# Minibinder variants against sporulation protein YqfC

Target, sporulation protein YqfC from Eubacteriales: MAIKDELLFDFAINMPRALVSGNTVILDNVKKLVLLSGGQIIVHNGQRFTSVVGKNLVIKELKDERMLITGDLEQLQFYGTLQEDKD

Starting minibinder, 79 residues: SEVFKKVGRRAYEAGLISEQDYRTILRFIKIGIEIEMDLKDARKVVKYGLKIIANPYDEEVQEENAFKIIMILLRIINQ

The predicted pose of the binder on its target:
């Protein structure tokens, strides 16, 4: 697989992608659920994590690696593994 | 969260879960679910949680779905 094709593959299925509209957040490429609470939701996207911080967060739907969250969004953060924190 | 405490205590008193399992459920209630789960399990937890939210006055529905969530979480932990 060429390097260009590997990057496109990772972007398509392994990287965090998010859409925010009003009080709705849609997360793509969700592979695992890591943390669920009313104030924070963390998912794993294969290569990175996505953290959604807010108030009254509710997961309304989780299907086809897409997660629909409603609530008052305060922060959306994408971060990597422990290895990135050292670098 | 009161329904999870009630169901967890009943399960512990009935011998269905250990004291350690019960303490783990209490921790999840306090700070949220901090375990990694695949989408198959996560979808079930979301589905059961939504049924609890949708039925604020039906204690039986709340307790049934809370128990289902508890058993999923404990299964994942005890793997």
């Amino acid at each position: 697989m060429a390097i260009k094709d590997e990057l496109l593959f990772d972007f398509a299925i392994n990287m965090p992608r998010a859409l925010v509209s009003g009080n709705t957040v849609i997360l793509d490429n969700v592979k695992k659920l890591v943390l669920l609470s009313g104030g924070q939701i963390i998912v794993h996207n294969g290569q990175r994590f996505t953290s959604v911080v807010g108030k009254n967060l509710v997961i309304k739907e989780l299907k086809d690696e897409r997660m629909l969250i409603t609530g008052d969004l305060e922060q959306l953060q994408f971060y990597g593994t422990l290895q990135e924190d050292k670098d | 969260s009161e329904v999870f405490k009630k169901v967890g205590r009943r399960a512990y008193e009935a011998g269905l879960i250990s004291e350690q399992d019960y303490r783990t459920i209490l921790r999840f209630i306090k700070i949220g679910i901090e375990i990694e789960m695949d989408l198959k399990d996560a979808r079930k937890v979301v589905k059961y949680g939504l049924k609890i939210i949708a039925n604020p006055y039906d204690e039986e529905v709340q307790e049934e779905n809370a128990f289902k969530i508890i058993m999923i979480l404990l299964r994942i932990i005890n793997q």

The site lay mostly on strands of the target, within the stretches Val30 to Ser37 and Val58 to Glu65. In the starting design, a binder loop from Ile33 to Met37 ran beside target residues Lys32 to Leu36 and hydrogen-bonded to their backbone. The binder's third helix covered the neighboring surface with Leu39, Ala42, Arg43, Val46, Leu50 and Ile53.

All complexes described here were modeled, and all binding outcomes were predicted from them rather than measured. Each design was made by mutating the best binder so far, called the template, and was compared with it.

## Ile35Trp

Binder Ile35, in the middle of the loop, made a backbone hydrogen bond with target Val34. With Ile35Trp installed, the design was predicted to be an inferior binder, and the template kept isoleucine. The variant could not be placed reliably on the target, so its contacts were unknown. The indole ring may have been too bulky for a loop lying so close to the strand.

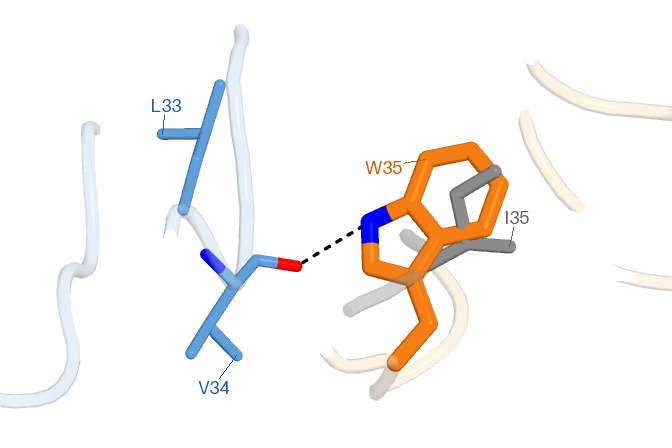
Ile35Trp beside target Leu33 and Val34, with the old side chain in gray, the new one in orange and target residues in blue. Dashes in these pictures mark polar contacts in a single prediction; the text counts only contacts that most of the models share.

## Ile31Asn

Binder Ile31, in the second helix, only grazed target Ser37. Its mutation to asparagine was a predicted improvement, and this design became the template. Asn31 made similarly marginal contact, now with target Leu35, so the contacts did not explain the gain. A small polar residue may have better suited this position just before the loop.

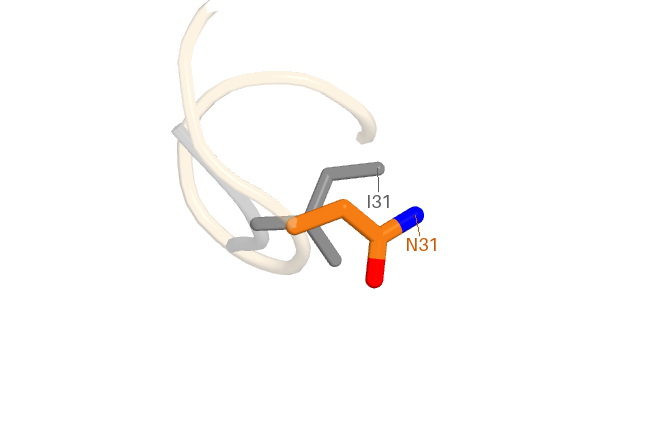
Ile31Asn, with no target residue near enough to be drawn.

## Glu36Leu

Glu36 of the binder loop lay against target Lys32 and formed a salt bridge with it. The binder bearing Glu36Leu was predicted to underperform the template by a wide margin and was set aside. No dependable binding arrangement emerged. Leucine cannot pair with the charge of a lysine, so loss of the salt bridge was a likely cause.

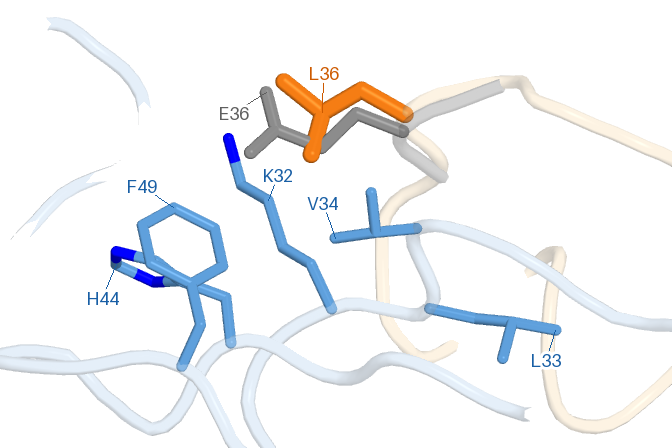
Glu36Leu with target Lys32, Leu33, Val34, His44 and Phe49.

## Asn31Asp/Leu50Asp

Aspartate replaced both binder Asn31, which brushed target Leu35, and binder Leu50, which rested on target Lys60 from the third helix. With both mutations installed, the design was predicted to be a far inferior binder, and neither was kept. Its position on the target was uncertain. Lysine has a long hydrocarbon stem, and Leu50 may have covered it in a way that a short, charged aspartate could not. The effects of the two mutations could not be separated, however.

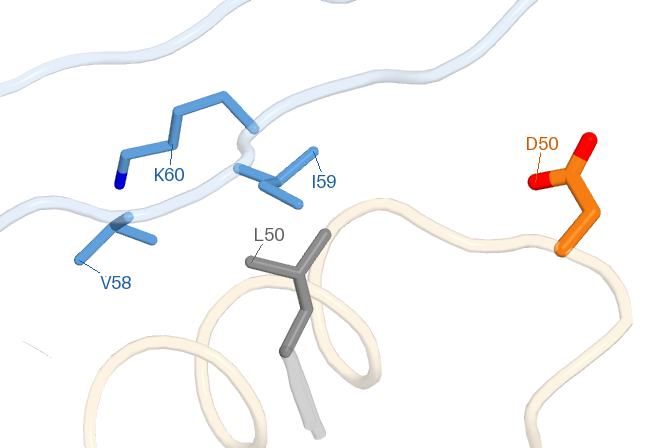
Leu50Asp, laid onto the template's pose, with target Val58, Ile59 and Lys60.

## Ile35Leu

Binder Ile35, the backbone partner of target Val34, was changed to its isomer leucine. The prediction was a large improvement, and the template now carried Ile31Asn/Ile35Leu. Leu35 made the same hydrogen bond, and no new contact accounted for the gain. Leucine branches one carbon farther from the backbone than isoleucine, which may have let the loop settle more comfortably along the strand.

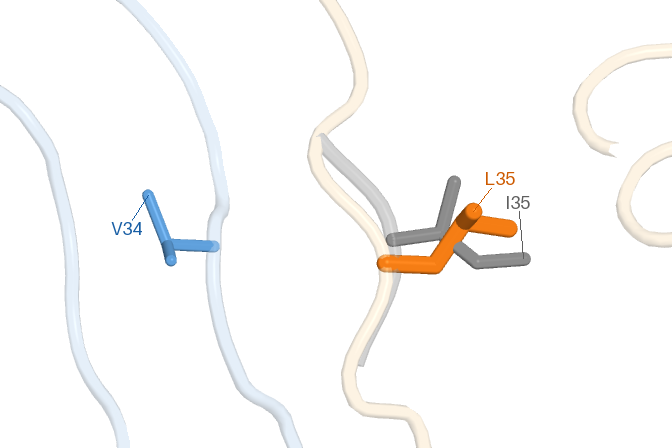
Ile35Leu next to target Val34.

## Met37Gln

Binder Met37, also in the loop, held target Leu33 through both a backbone hydrogen bond and side-chain packing. The binder bearing Met37Gln fell far short of the template in the predictions and was dropped. Modeling gave no trustworthy complex. Glutamine is about as long as methionine, but its polar amide was probably a poor partner for a leucine side chain.

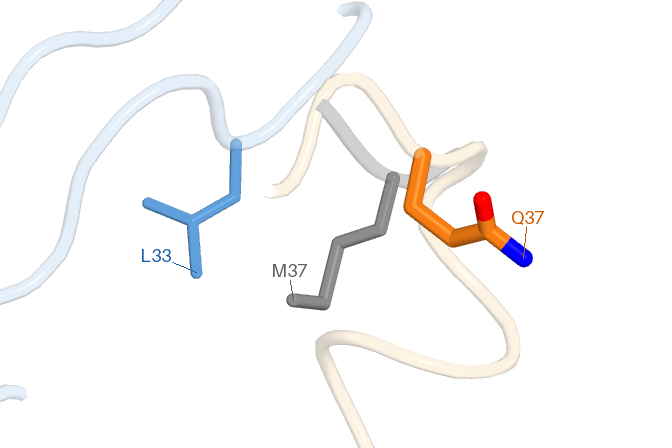
Met37Gln next to target Leu33.

## Met37Phe

Phenylalanine replaced the same binder methionine that lay against target Leu33. With Met37Phe installed, the binder was expected to be much poorer, so methionine stayed. Phe37 preserved both the hydrogen bond and the packing. Elsewhere, binder Ile53 gained contact with target Val58, while binder Ile33 lost its packing against target Leu36. The rigid ring may have shifted the binder, suggesting that shape mattered here as well as hydrophobicity.

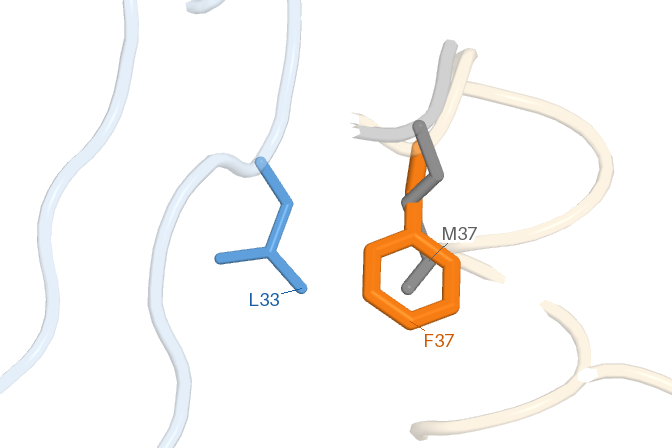
Met37Phe next to target Leu33.

## Ile33Gly

Ile33 of the binder loop shared a backbone hydrogen bond with target Leu36 and also leaned against it. Ile33Gly was a large predicted regression and was not carried forward. The variant had no well-defined placement. Glycine can still form backbone hydrogen bonds, but it offers no side chain for packing and probably left the loop too flexible.

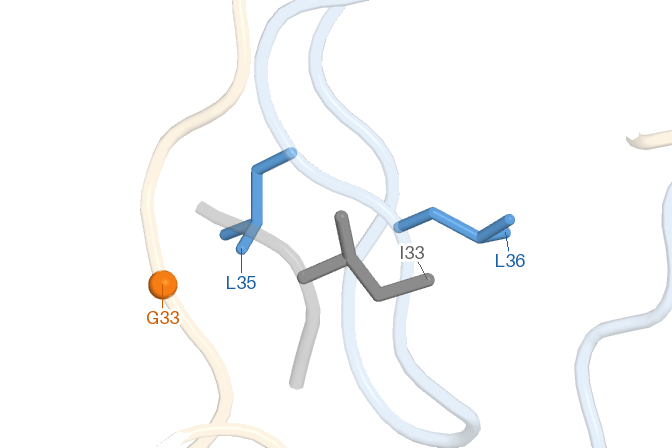
Ile33Gly, overlaid on the template's pose, with target Leu35 and Leu36.

## Thr24Glu/Glu34Lys

Binder Thr24, in the second helix, had no consistent contact with the target, while binder Glu34 lay against target Leu35 from the loop. The binder bearing Thr24Glu/Glu34Lys was predicted to underperform the template, which stayed as it was. Lys34 still rested on target Leu35, and Glu24 found no stable partner on the target. The contacts did not explain the decline, and either change of charge could have contributed.

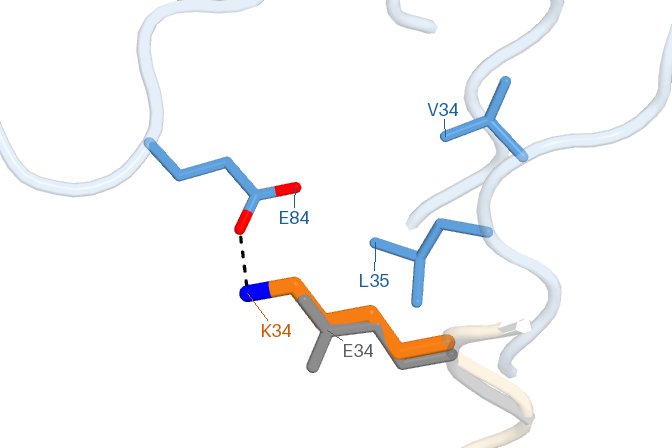
Glu34Lys with target Val34, Leu35 and Glu84.

## Glu36Asp/Leu50Ala

This design shortened binder Glu36, the salt-bridge partner of target Lys32, and binder Leu50, which covered target Lys60. With both mutations in place, predicted binding was far inferior, and the pair was discarded.

Asp36 kept the salt bridge, but Ala50 hardly reached target Lys60. Binder Arg43 moved its hydrogen bond from the backbone of target Leu62 to that of Asp64, and binder Val46 picked up target Glu61. Binder Ile33 and Leu39 lost their packing against target Leu36 and Lys31, respectively. One or both shorter side chains apparently changed how the binder sat, and retaining the charge pair was not enough.

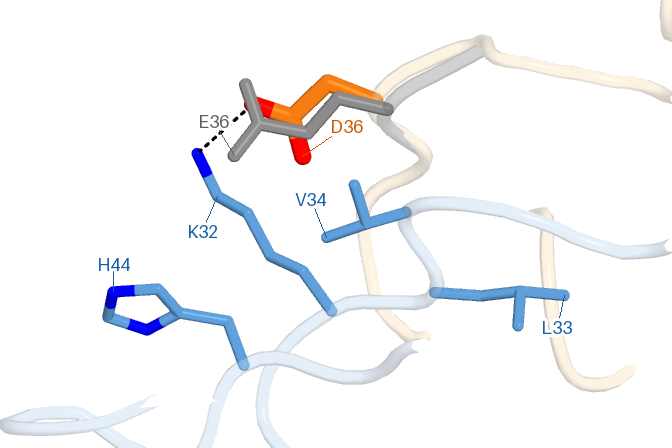
Glu36Asp with target Lys32, Leu33, Val34 and His44.

## Leu35Asp

Binder Leu35, hydrogen-bonded through its backbone to target Val34, was mutated to aspartate. The computed result was a steep regression from the template, so leucine remained. Asp35 lost the hydrogen bond and only skimmed target Leu33 and Val34, although binder Glu36 gained packing against that valine. A carboxylate is costly to remove from water, and beside these nonpolar residues it may have drawn the loop away from the strand.

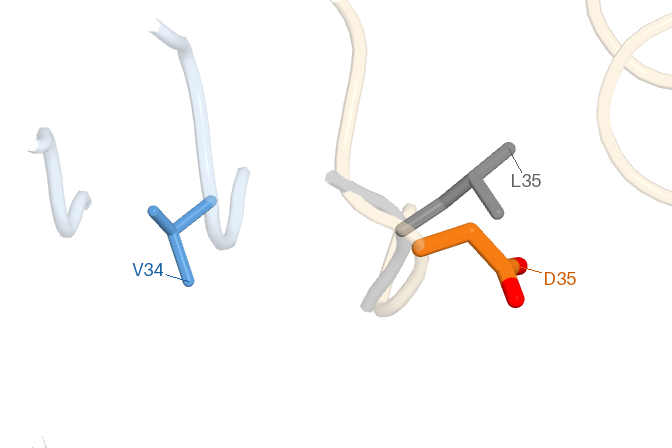
Leu35Asp next to target Val34.

## Ile33Arg

Arginine replaced binder Ile33, which engaged target Leu36 by backbone bonding and packing. The binder bearing Ile33Arg greatly underperformed the template in the predictions and was not kept. No reliable complex was obtained. Together with the glycine variant, this suggested that the position called for a compact hydrophobic side chain, which a long, charged one could not replace.

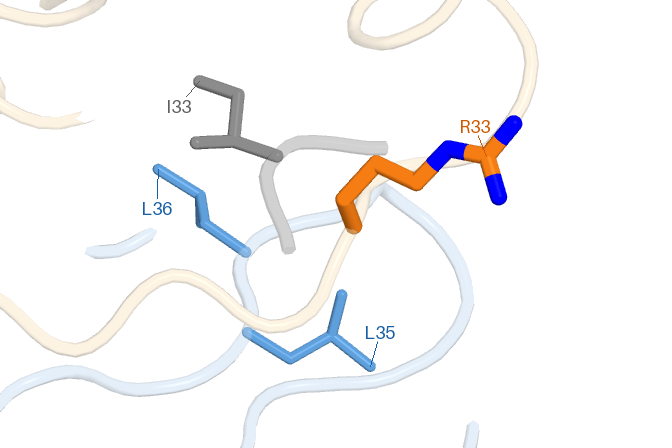
Ile33Arg, superposed on the template's pose, with target Leu35 and Leu36.

## Ile17Met/Glu34Arg

Binder Ile17 sat in an earlier loop without lasting target contact, and binder Glu34 rested on target Leu35. With Ile17Met/Glu34Arg installed, the design was predicted to be a superior binder, and both mutations joined the template.

Met17 likewise made no lasting contact, Arg34 kept the packing against target Leu35, and binder Ile53 gained contact with target Val58. Neither mutation was tested alone, so neither could be credited. Glutamate, lysine and arginine at position 34 all met the same target leucine, probably through their hydrocarbon stems. Since the lysine design had fared worse, positive charge alone was not a secure explanation.

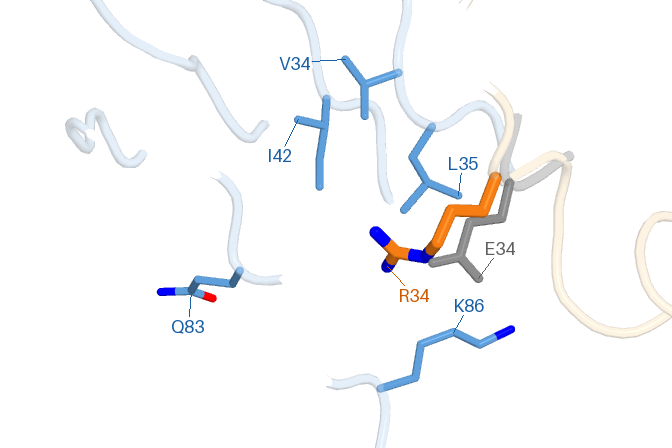
Glu34Arg with target Val34, Leu35, Ile42, Gln83 and Lys86.

## Leu39Trp/Leu50Tyr

Aromatic residues replaced two leucines of the binder's third helix. Leu39 had nestled among target Val30, Lys31, Leu62 and Glu65, and Leu50 had lain on target Lys60. The pair was a large predicted regression, and the template kept both leucines.

Trp39 formed a backbone hydrogen bond with target Lys31 but packed only against Glu65, while Tyr50 reached target Val58 as well as Lys60. Binder Val46 gained target Glu61, and binder Arg43 lost its hydrogen bond to the backbone of target Leu62. The larger rings may have unseated the helix, though their separate effects were unknown.

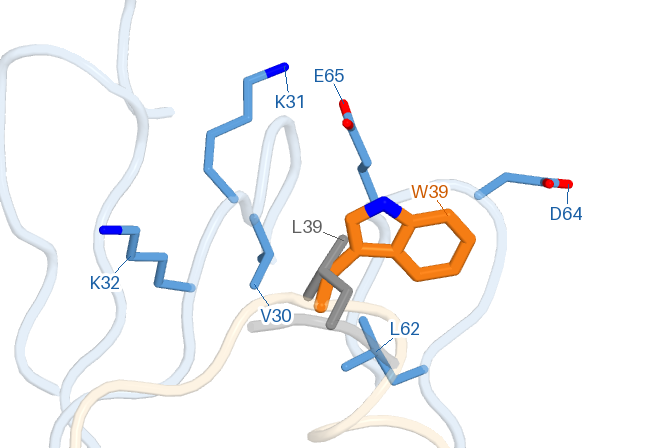
Leu39Trp with target Val30, Lys31, Lys32, Leu62, Asp64 and Glu65.

## Leu39Phe

Here only binder Leu39 changed, in its niche among target Val30, Lys31, Leu62 and Glu65. The binder bearing Leu39Phe was expected to underperform the template and was set aside. Phe39 made a backbone hydrogen bond with target Lys31 and lay against Leu62, Lys63 and Glu65. Like tryptophan, it gave up the packing against target Val30 and Lys31, suggesting that a flat ring fitted this spot less well than leucine.

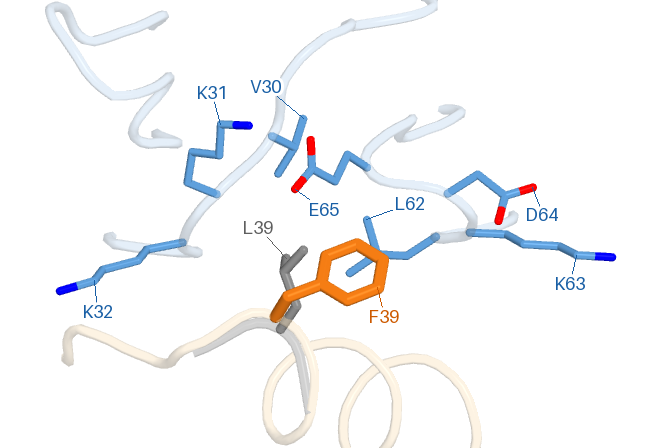
Leu39Phe with target Val30 to Lys32 and Leu62 to Glu65.

## Leu35Gln/Met37Arg

In the binder loop, Leu35 was bonded to the backbone of target Val34, and Met37 both bonded to and packed against target Leu33. With Leu35Gln/Met37Arg installed, the design was predicted to be a far inferior binder, and the template was unchanged. The variant could not be positioned with confidence. Either mutation could have been responsible, since polar replacements had already fared poorly at each position.

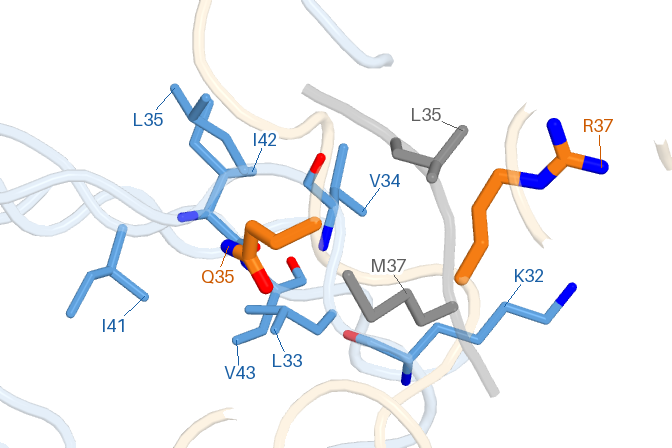
Leu35Gln/Met37Arg, laid onto the template's pose, with target Lys32 to Leu35 and Ile41 to Val43.

## Ile17Met/Ile31Asn/Glu34Arg/Ile35Leu

The best design of the series carried these four mutations. It was predicted to bind far better than the starting design, and its interface was modeled with confidence.

Its sequence: SEVFKKVGRRAYEAGLMSEQDYRTILRFIKNGIRLEMDLKDARKVVKYGLKIIANPYDEEVQEENAFKIIMILLRIINQ

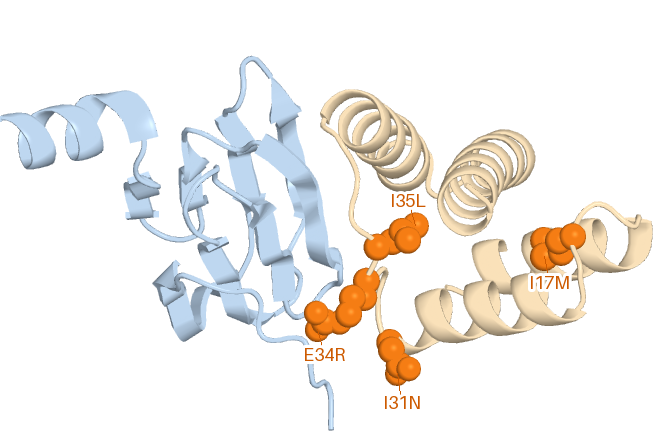
The whole final complex, with the target in pale blue, the binder in pale orange and the side chains that differ from the start as orange spheres.

## What YqfC wanted from a binder

The predictions favored a loop lying along the target strand, with binder positions 33, 35 and 37 hydrogen-bonded to the backbones of target Leu36, Val34 and Leu33. Although these were backbone bonds, the side chains mattered greatly. The preferred residues were nonpolar and of moderate size: isoleucine at 33, leucine at 35 and flexible methionine at 37. Between them, glutamate was favored at 36 opposite target Lys32, and a long side chain at 34, arginine in the best design, covered target Leu35.

On the third helix, the predictions favored leucine at 39, packed among target Val30, Lys31, Leu62 and Glu65. Binder Ala42 sat against target Leu33, and binder Arg43 bonded to the backbone of target Leu62. Binder Val46, Leu50 and Ile53 gave aliphatic cover to target Ile59, Lys60 and Val58, although Leu50 was only changed alongside other mutations and positions 42, 43, 46 and 53 were never varied. At the rim of the interface, asparagine was preferred to isoleucine at binder position 31.

The predictions argued against aromatic rings at binder positions 35, 37 and 39, polar or charged residues at 33, 35 and 37, glycine at 33, and removing the negative charge at 36.